The starting design is an antibody Fv with no reliably predicted way of sitting on its target, a YlmC/YmxH family sporulation protein from Amphibacillus marinus. Every structure and effect described here is computed, and none comes from a binding experiment.

Target: MLMITLSMLQAKEIVSIATGERMGNVIDLEIDVEKGLILEIIIANRSGLSGIFQKQGESIIPWSHIVTFGNDVILVK

Starting design: VH: EVQLQQSGPDLVKPGASVKISCKTSGYTPSLILIHWVKQSHGKSLEWIGGIFIEYGEGSYNQKFKDKATMTVDKSSSTGYMELRSLTSEDSAVYYCTRVDVGKSNYNYFDYWGQGTLVTVSS VL: DIQMTQTTSSLSASLGDRVTITCSASQGISKRLNWYQQKPDGTVKLLIYYANKLHSGVPSRFSGSGSGTDYSLTISNLEPEDIATYYCQQHSVDSWTFGGGTKLEIK

Predicted starting complex, target first:
């Protein structure tokens, strides 16, 4: 049985399963309040790579794209 | 020093399968992907896919998802790639290489195996 | 998919020359570009990452530059061991794509 708190979720870095590209950390969630479901995670673009590209600032990833919760990372497709 | 040692060359018949190994050594365990790259004779490099050694999860270039299967043995730090239903178009040198997610804020193939020649002939 | 183009497939130069190899992307890649050297025996090494950062152990005569869609690798003071094919490569959250390669020969 796996449980995760919000602070645990935010402490993990989002990583692309395809390439290993580091994408950033969770800064917000989109929730369907009628169904009680997390729909999307919102991440801040990684400042080391994204600091040059200011236009987007954030990335939106569907919750269903999460493949694995690791100790220090969340792997997404 | 980090080393990626690949299995030796294979001569195989059309329709058969081949499994290539890539043993990694010389590093402290961390978040490591093994990636596979194809180089046909006289042609450029093509990315096949990558797989996390620790998690056994990975992703494929769409072009190769019906051709290649990647697996790992975490205890021996060895990656494997099986190529199935071989044709002459699969004759190539296949490289393994790695990305160390834990080492750098930048993403690159830092070390490469020596390559494995696969020859498909009737 | 992002296409990587190296329009010069083969290039000849003399020892001591300054050589520039170019690479262009089909869209902006924000310096997510690496350069690799493949020796005639098949050995592949990383030279440059993030467009202009020199990988550890690579001679300082190698340098990279560029932004947006246009990138280059420069070799100052060409040496015999620089006979190789040079590949650019972009990386993204989705894929890795290589250029077609530029074979460098010494006249």
């Amino acid at each position: 049985m796996l449980m995760i708190t919000l602070s645990m979720l935010q402490a993990k870095e989002i990583v692309s399963i395809a390439t290993g590209e580091r994408m950033g950390n969770v800064i917000d969630l989109e929730i369907d309040v009628e169904k009680g479901l997390i729909l999307e995670i919102i991440i801040a673009n990684r400042s080391g790579l994204s600091g040059i590209f200011q236009k987007q600032g954030e990335s939106i990833i569907p919750w269903s794209h999460i493949v694995t919760f690791g100790n220090d990372v969340i792997l997404v497709k | 020093e980090v080393q990626l040692q690949q299995s030796g060359p294979d001569l195989v018949k059309p329709g058969a399968s081949v499994k290539i190994s890539c043993k990694t050594s010389g590093y402290t365990p961390s978040l490591i992907l093994i990636h596979w790259v194809k180089q046909s004779h006289g042609k450029s490099l093509e990315w096949i896919g990558g797989i996390f050694i620790e998690y056994g999860e990975g992703s494929y270039n769409q072009k190769f998802k019906d051709k290649a299967t990647m697996t790992v043995d975490k205890s021996s730090s060895t990656g494997y790639m099986e190529l199935r239903s071989l044709t002459s178009e699969d004759s190539a040198v296949y490289y393994c290489t790695r990305v160390d997610v834990g080492k750098s804020n930048y993403n690159y193939f830092d070390y490469w195996g020596q390559g494995t020649l696969v020859t498909v002939s009737s | 998919d992002i296409q990587m183009t190296q329009t010069t497939s083969s290039l000849s130069a003399s020892l001591g020359d300054r050589v520039t190899i170019t690479c262009s992307a089909s869209q902006g890649i924000s310096k997510r570009l690496n350069w690799y050297q493949q020796k005639p025996d098949g050995t592949v090494k990383l030279l440059i990452y993030y467009a202009n950062k020199l990988h550890s152990g690579v001679p300082s005569r190698f340098s990279g530059s560029g932004s947006g869609t246009d990138y280059s690798l420069t070799i100052s003071n060409l040496e015999p061991e620089d006979i190789a094919t040079y590949y650019c490569q972009q990386h993204s959250v989705d894929s890795w794509t290589f250029g077609g390669g530029t074979k460098l020969e010494i006249k």

Residues are numbered sequentially along each chain, not by an antibody scheme. Each variant is compared with its parent, the best design so far.

What does light-chain Y50→W do in CDR-L2, where the tyrosine's contacts are unknown? Predicted binding is about the same, so the parent stays. The placement remains too uncertain to show what the larger ring touches.

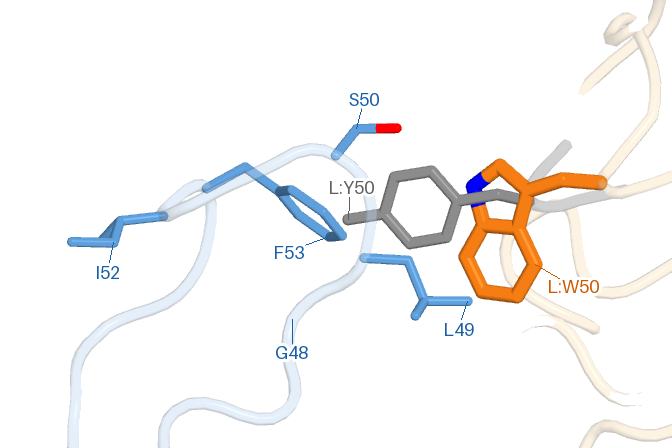
Light-chain Y50→W with target G48, L49, S50, I52 and F53, showing the old side chain in gray, the new in orange and target residues in blue. Dashes in these pictures mark polar contacts in a single prediction; the discussion ignores those that don't recur across predictions.

What about heavy-chain N107→A in CDR-H3, where the asparagine also has no assignable partner? This variant is predicted to bind better and becomes the parent. The Fv now takes a defined position, with the alanine against target T19 and E21. A methyl group may fit there more easily than a larger, polar amide.

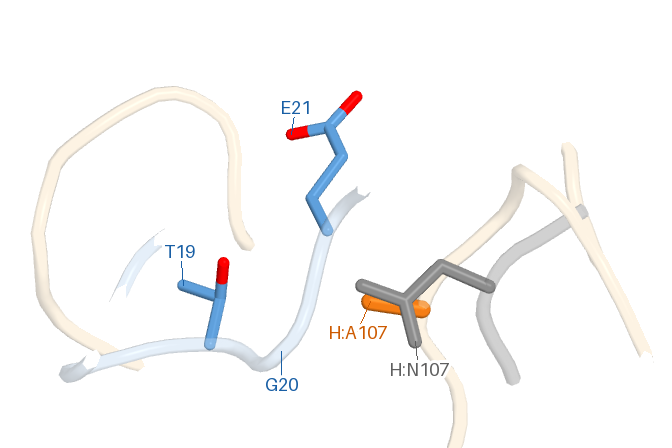
Heavy-chain N107→A with target T19, G20 and E21.

How does light-chain D94→Y fare, replacing a CDR-L3 aspartate that grazes target A18? The modelled interaction gets much weaker. The placement becomes uncertain, leaving added bulk and lost charge as possible causes.

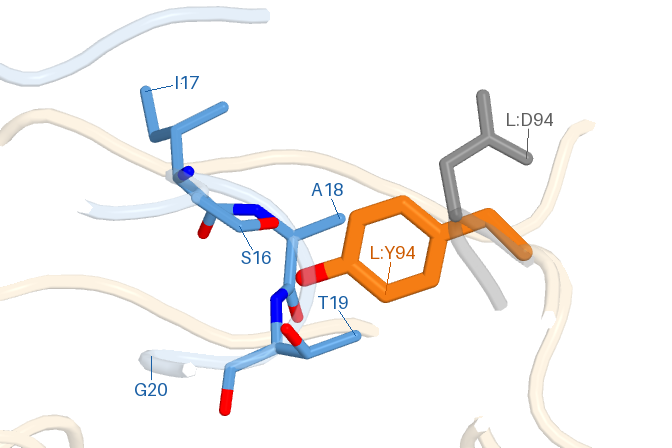
Light-chain D94→Y laid onto the parent's pose, with target S16 through G20.

What follows from heavy-chain G102→S, at a CDR-H3 glycine whose backbone hydrogen-bonds to target R22? The calculation disfavors it. No dependable arrangement emerges; perhaps the loop needs glycine's flexibility to present its backbone.

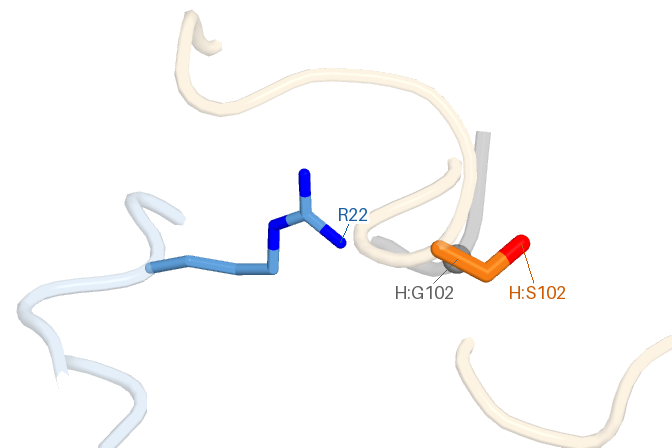
Heavy-chain G102→S with target R22.

What happens with heavy-chain V99→P / light-chain R32→K / light-chain D94→L? In the parent, the CDR-H3 valine brushes target T19 and G20, the CDR-L1 arginine lies against target E21 in a salt bridge, and the aspartate grazes target A18. The variant is expected to be a weaker binder. Its contacts are unresolved, and no single mutation can be blamed.

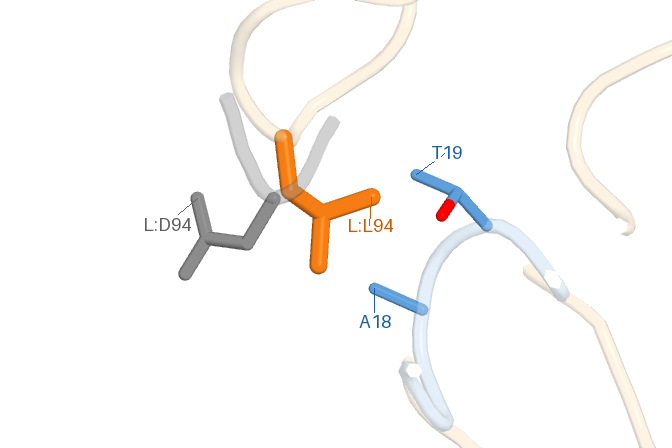
Light-chain D94→L laid onto the parent's pose, with target A18 and T19.

And heavy-chain V99→D alone, at that light contact with target T19 and G20? It is predicted to bind worse. The model gives no clear placement, but a charge could be costly where the nonpolar valine sat.

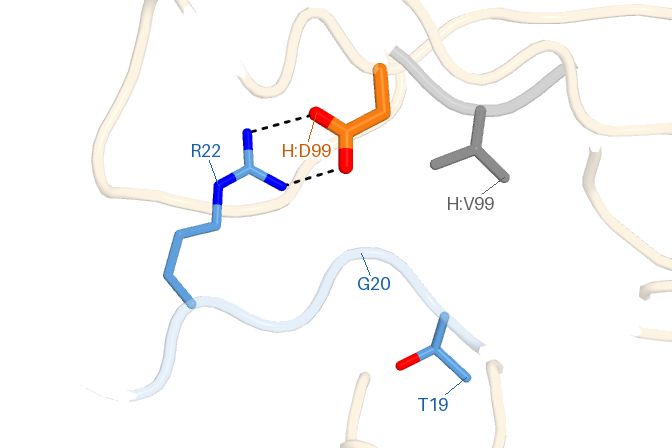
Heavy-chain V99→D with target T19, G20 and R22.

How does heavy-chain S59→R / heavy-chain G102→S / light-chain V93→F compare? The CDR-H2 serine rests on target A18, the glycine backbone bonds to target R22, and the CDR-L3 valine skims target T19. The modelled interaction gets weaker, and its geometry is uncertain. The glycine mutation is unfavorable alone, so the other two cannot be judged.

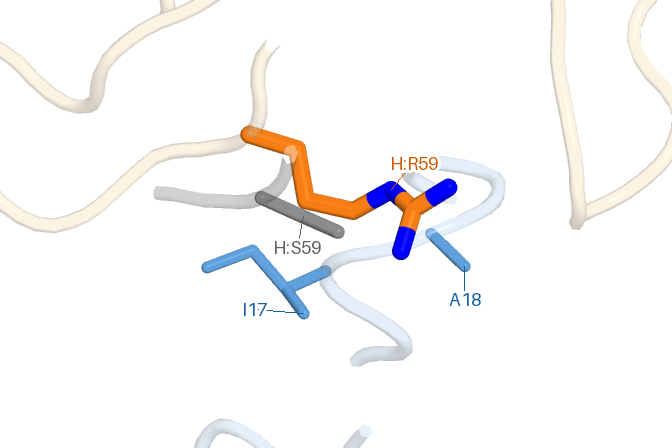
Heavy-chain S59→R with target I17 and A18.

What if heavy-chain V99→S replaces the valine beside target T19 and G20? The calculation disfavors it and finds no settled placement. Serine is neutral, so the loss of nonpolar surface may be what it shares with aspartate here.

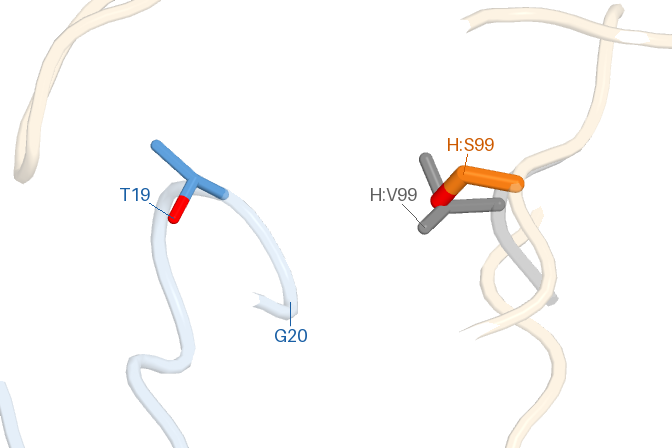
Heavy-chain V99→S with target T19 and G20.

What comes of heavy-chain F52→Y / heavy-chain A107→H / light-chain D94→Y? The CDR-H2 phenylalanine lies against target I17 and L75, the alanine meets target T19 and E21, and the aspartate grazes target A18. The variant is predicted to bind far worse, with no trustworthy contacts. The light-chain mutation, very unfavorable alone, could be enough to explain this.

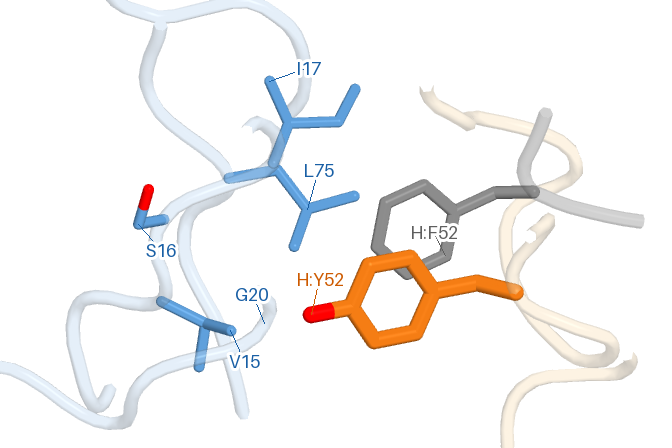
Heavy-chain F52→Y with target V15, S16, I17, G20 and L75.

What does heavy-chain F52→Y do by itself, at the ring touching target I17 and L75? Predicted binding is essentially unchanged, and phenylalanine stays. Tyrosine keeps both contacts and adds a hydrogen bond to the target S16 backbone, which may only repay the cost of taking its hydroxyl out of water.

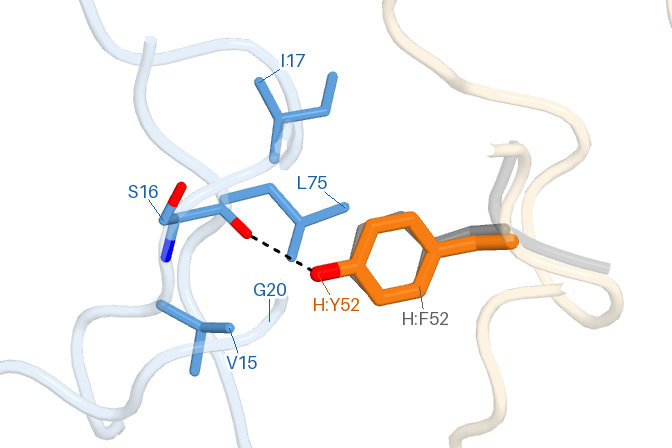
Heavy-chain F52→Y with target V15, S16, I17, G20 and L75.

How about heavy-chain H35→V, at a CDR-H1 histidine in marginal contact with target A18 and T19? The calculation favors it, and it is carried forward. Valine makes no lasting target contact, but heavy-chain L33 now meets target T19, while light-chain R32 loses its packing against target E21. The benefit is probably indirect, with a smaller side chain letting its neighbors resettle.

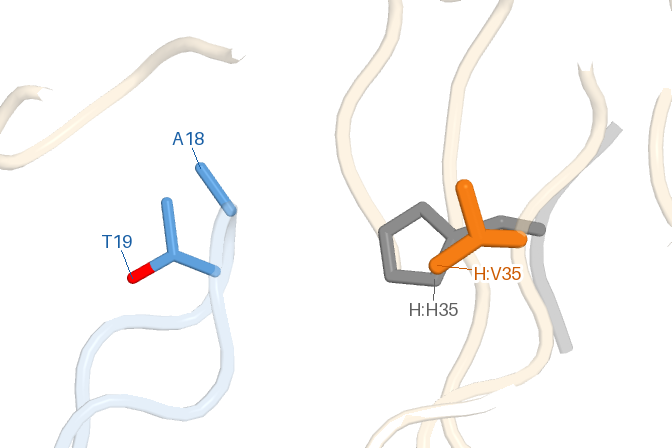
Heavy-chain H35→V with target A18 and T19.

What is the effect of heavy-chain N105→T / light-chain H91→Y / light-chain W96→V? The CDR-H3 asparagine hydrogen-bonds to target R22 and R46 and leans on the latter. In CDR-L3, the histidine brushes target T19 and E21, while the tryptophan contacts target T19 and bonds to the target A18 backbone. The variant is expected to be a much stronger binder and becomes the parent.

Threonine forms a backbone-to-backbone hydrogen bond with target R22 and lies against both arginines. Tyrosine settles onto target T19 and E21, while valine only just reaches T19. Heavy-chain framework W47 now meets target A18 and light-chain R32 regains its packing, although light-chain V93 loses a backbone hydrogen bond to target S16. A closer fit around this target loop plausibly outweighs the lost bonds, but the credit cannot be divided among the mutations.

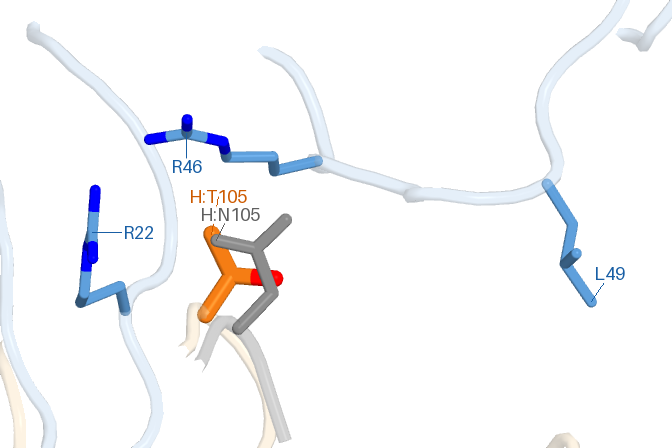
Heavy-chain N105→T with target R22, R46 and L49.

Where does heavy-chain Y55→K lead? This CDR-H2 tyrosine nestles against target T68, G70, V73 and L75 and hydrogen-bonds to the target N71 backbone. The modelled interaction gets weaker. Lysine merely grazes target F69, although heavy-chain E57 gains contact with target T68 and L75. A flexible, charged chain seems a poor substitute for a ring on this largely nonpolar patch.

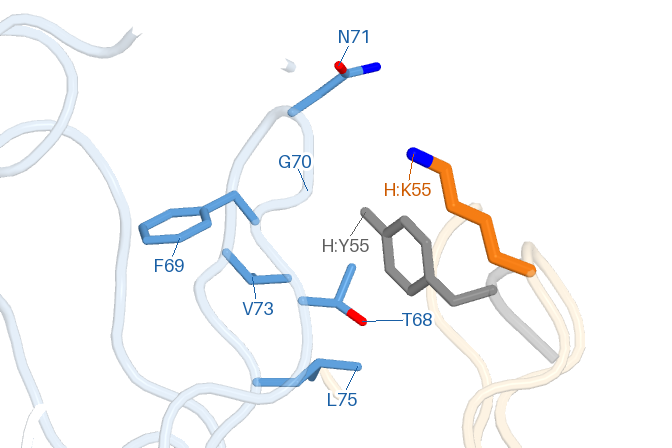
Heavy-chain Y55→K with target T68 through N71, V73 and L75.

How does heavy-chain V99→I fare, now that the valine sits against target G20? It is predicted to bind worse. Isoleucine only skims target T19 and G20, and heavy-chain L33 and A107 both lose their packing against T19. The extra carbon may hold the target loop away.

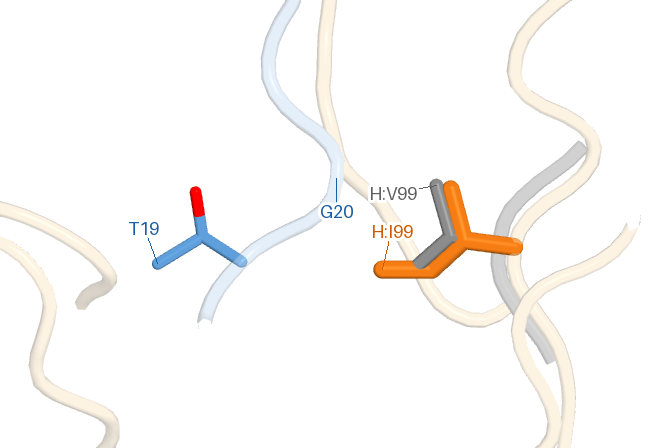
Heavy-chain V99→I with target T19 and G20.

What about light-chain K53→F, at a CDR-L2 lysine with no persistent target contact? The calculation has no real preference, so the parent stays. Phenylalanine likewise finds no steady partner, which may explain the result, although heavy-chain T105 loses its packing against target R46.

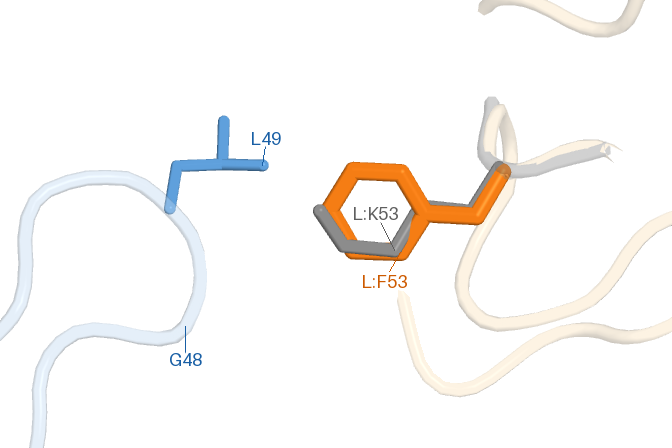
Light-chain K53→F with target G48 and L49.

The best design overall carries heavy-chain H35→V / N105→T / N107→A and light-chain H91→Y / W96→V. It is predicted to bind far better than the start, through a confidently modelled interface.

Final design: VH: EVQLQQSGPDLVKPGASVKISCKTSGYTPSLILIVWVKQSHGKSLEWIGGIFIEYGEGSYNQKFKDKATMTVDKSSSTGYMELRSLTSEDSAVYYCTRVDVGKSTYAYFDYWGQGTLVTVSS VL: DIQMTQTTSSLSASLGDRVTITCSASQGISKRLNWYQQKPDGTVKLLIYYANKLHSGVPSRFSGSGSGTDYSLTISNLEPEDIATYYCQQYSVDSVTFGGGTKLEIK

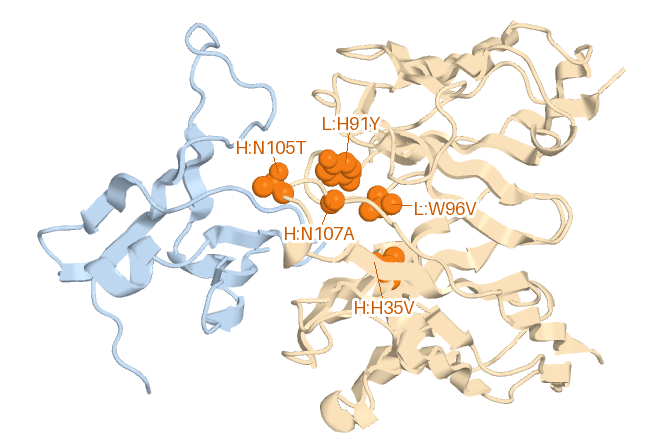
The final complex, with the target pale blue, the binder pale orange and side chains that differ from the start as orange spheres.

The predictions favor a close fit around the target loop from I17 to R22. Target T19 and E21 take a small heavy-chain A107 and an aromatic light-chain Y91, with heavy-chain L33 against the threonine and light-chain R32 salt-bridging the glutamate. Heavy-chain V101 and T105 offer backbone hydrogen bonds to target R22, and light-chain D94 hydrogen-bonds to target S16. The rings of heavy-chain F52 and Y55 cover the nonpolar surface around target I17, V73 and L75. Compact valines are favored at heavy-chain positions 35 and 99.

The calculations argue against polar or larger replacements for heavy-chain V99, serine at heavy-chain G102, lysine at heavy-chain Y55 and, especially, tyrosine at light-chain D94.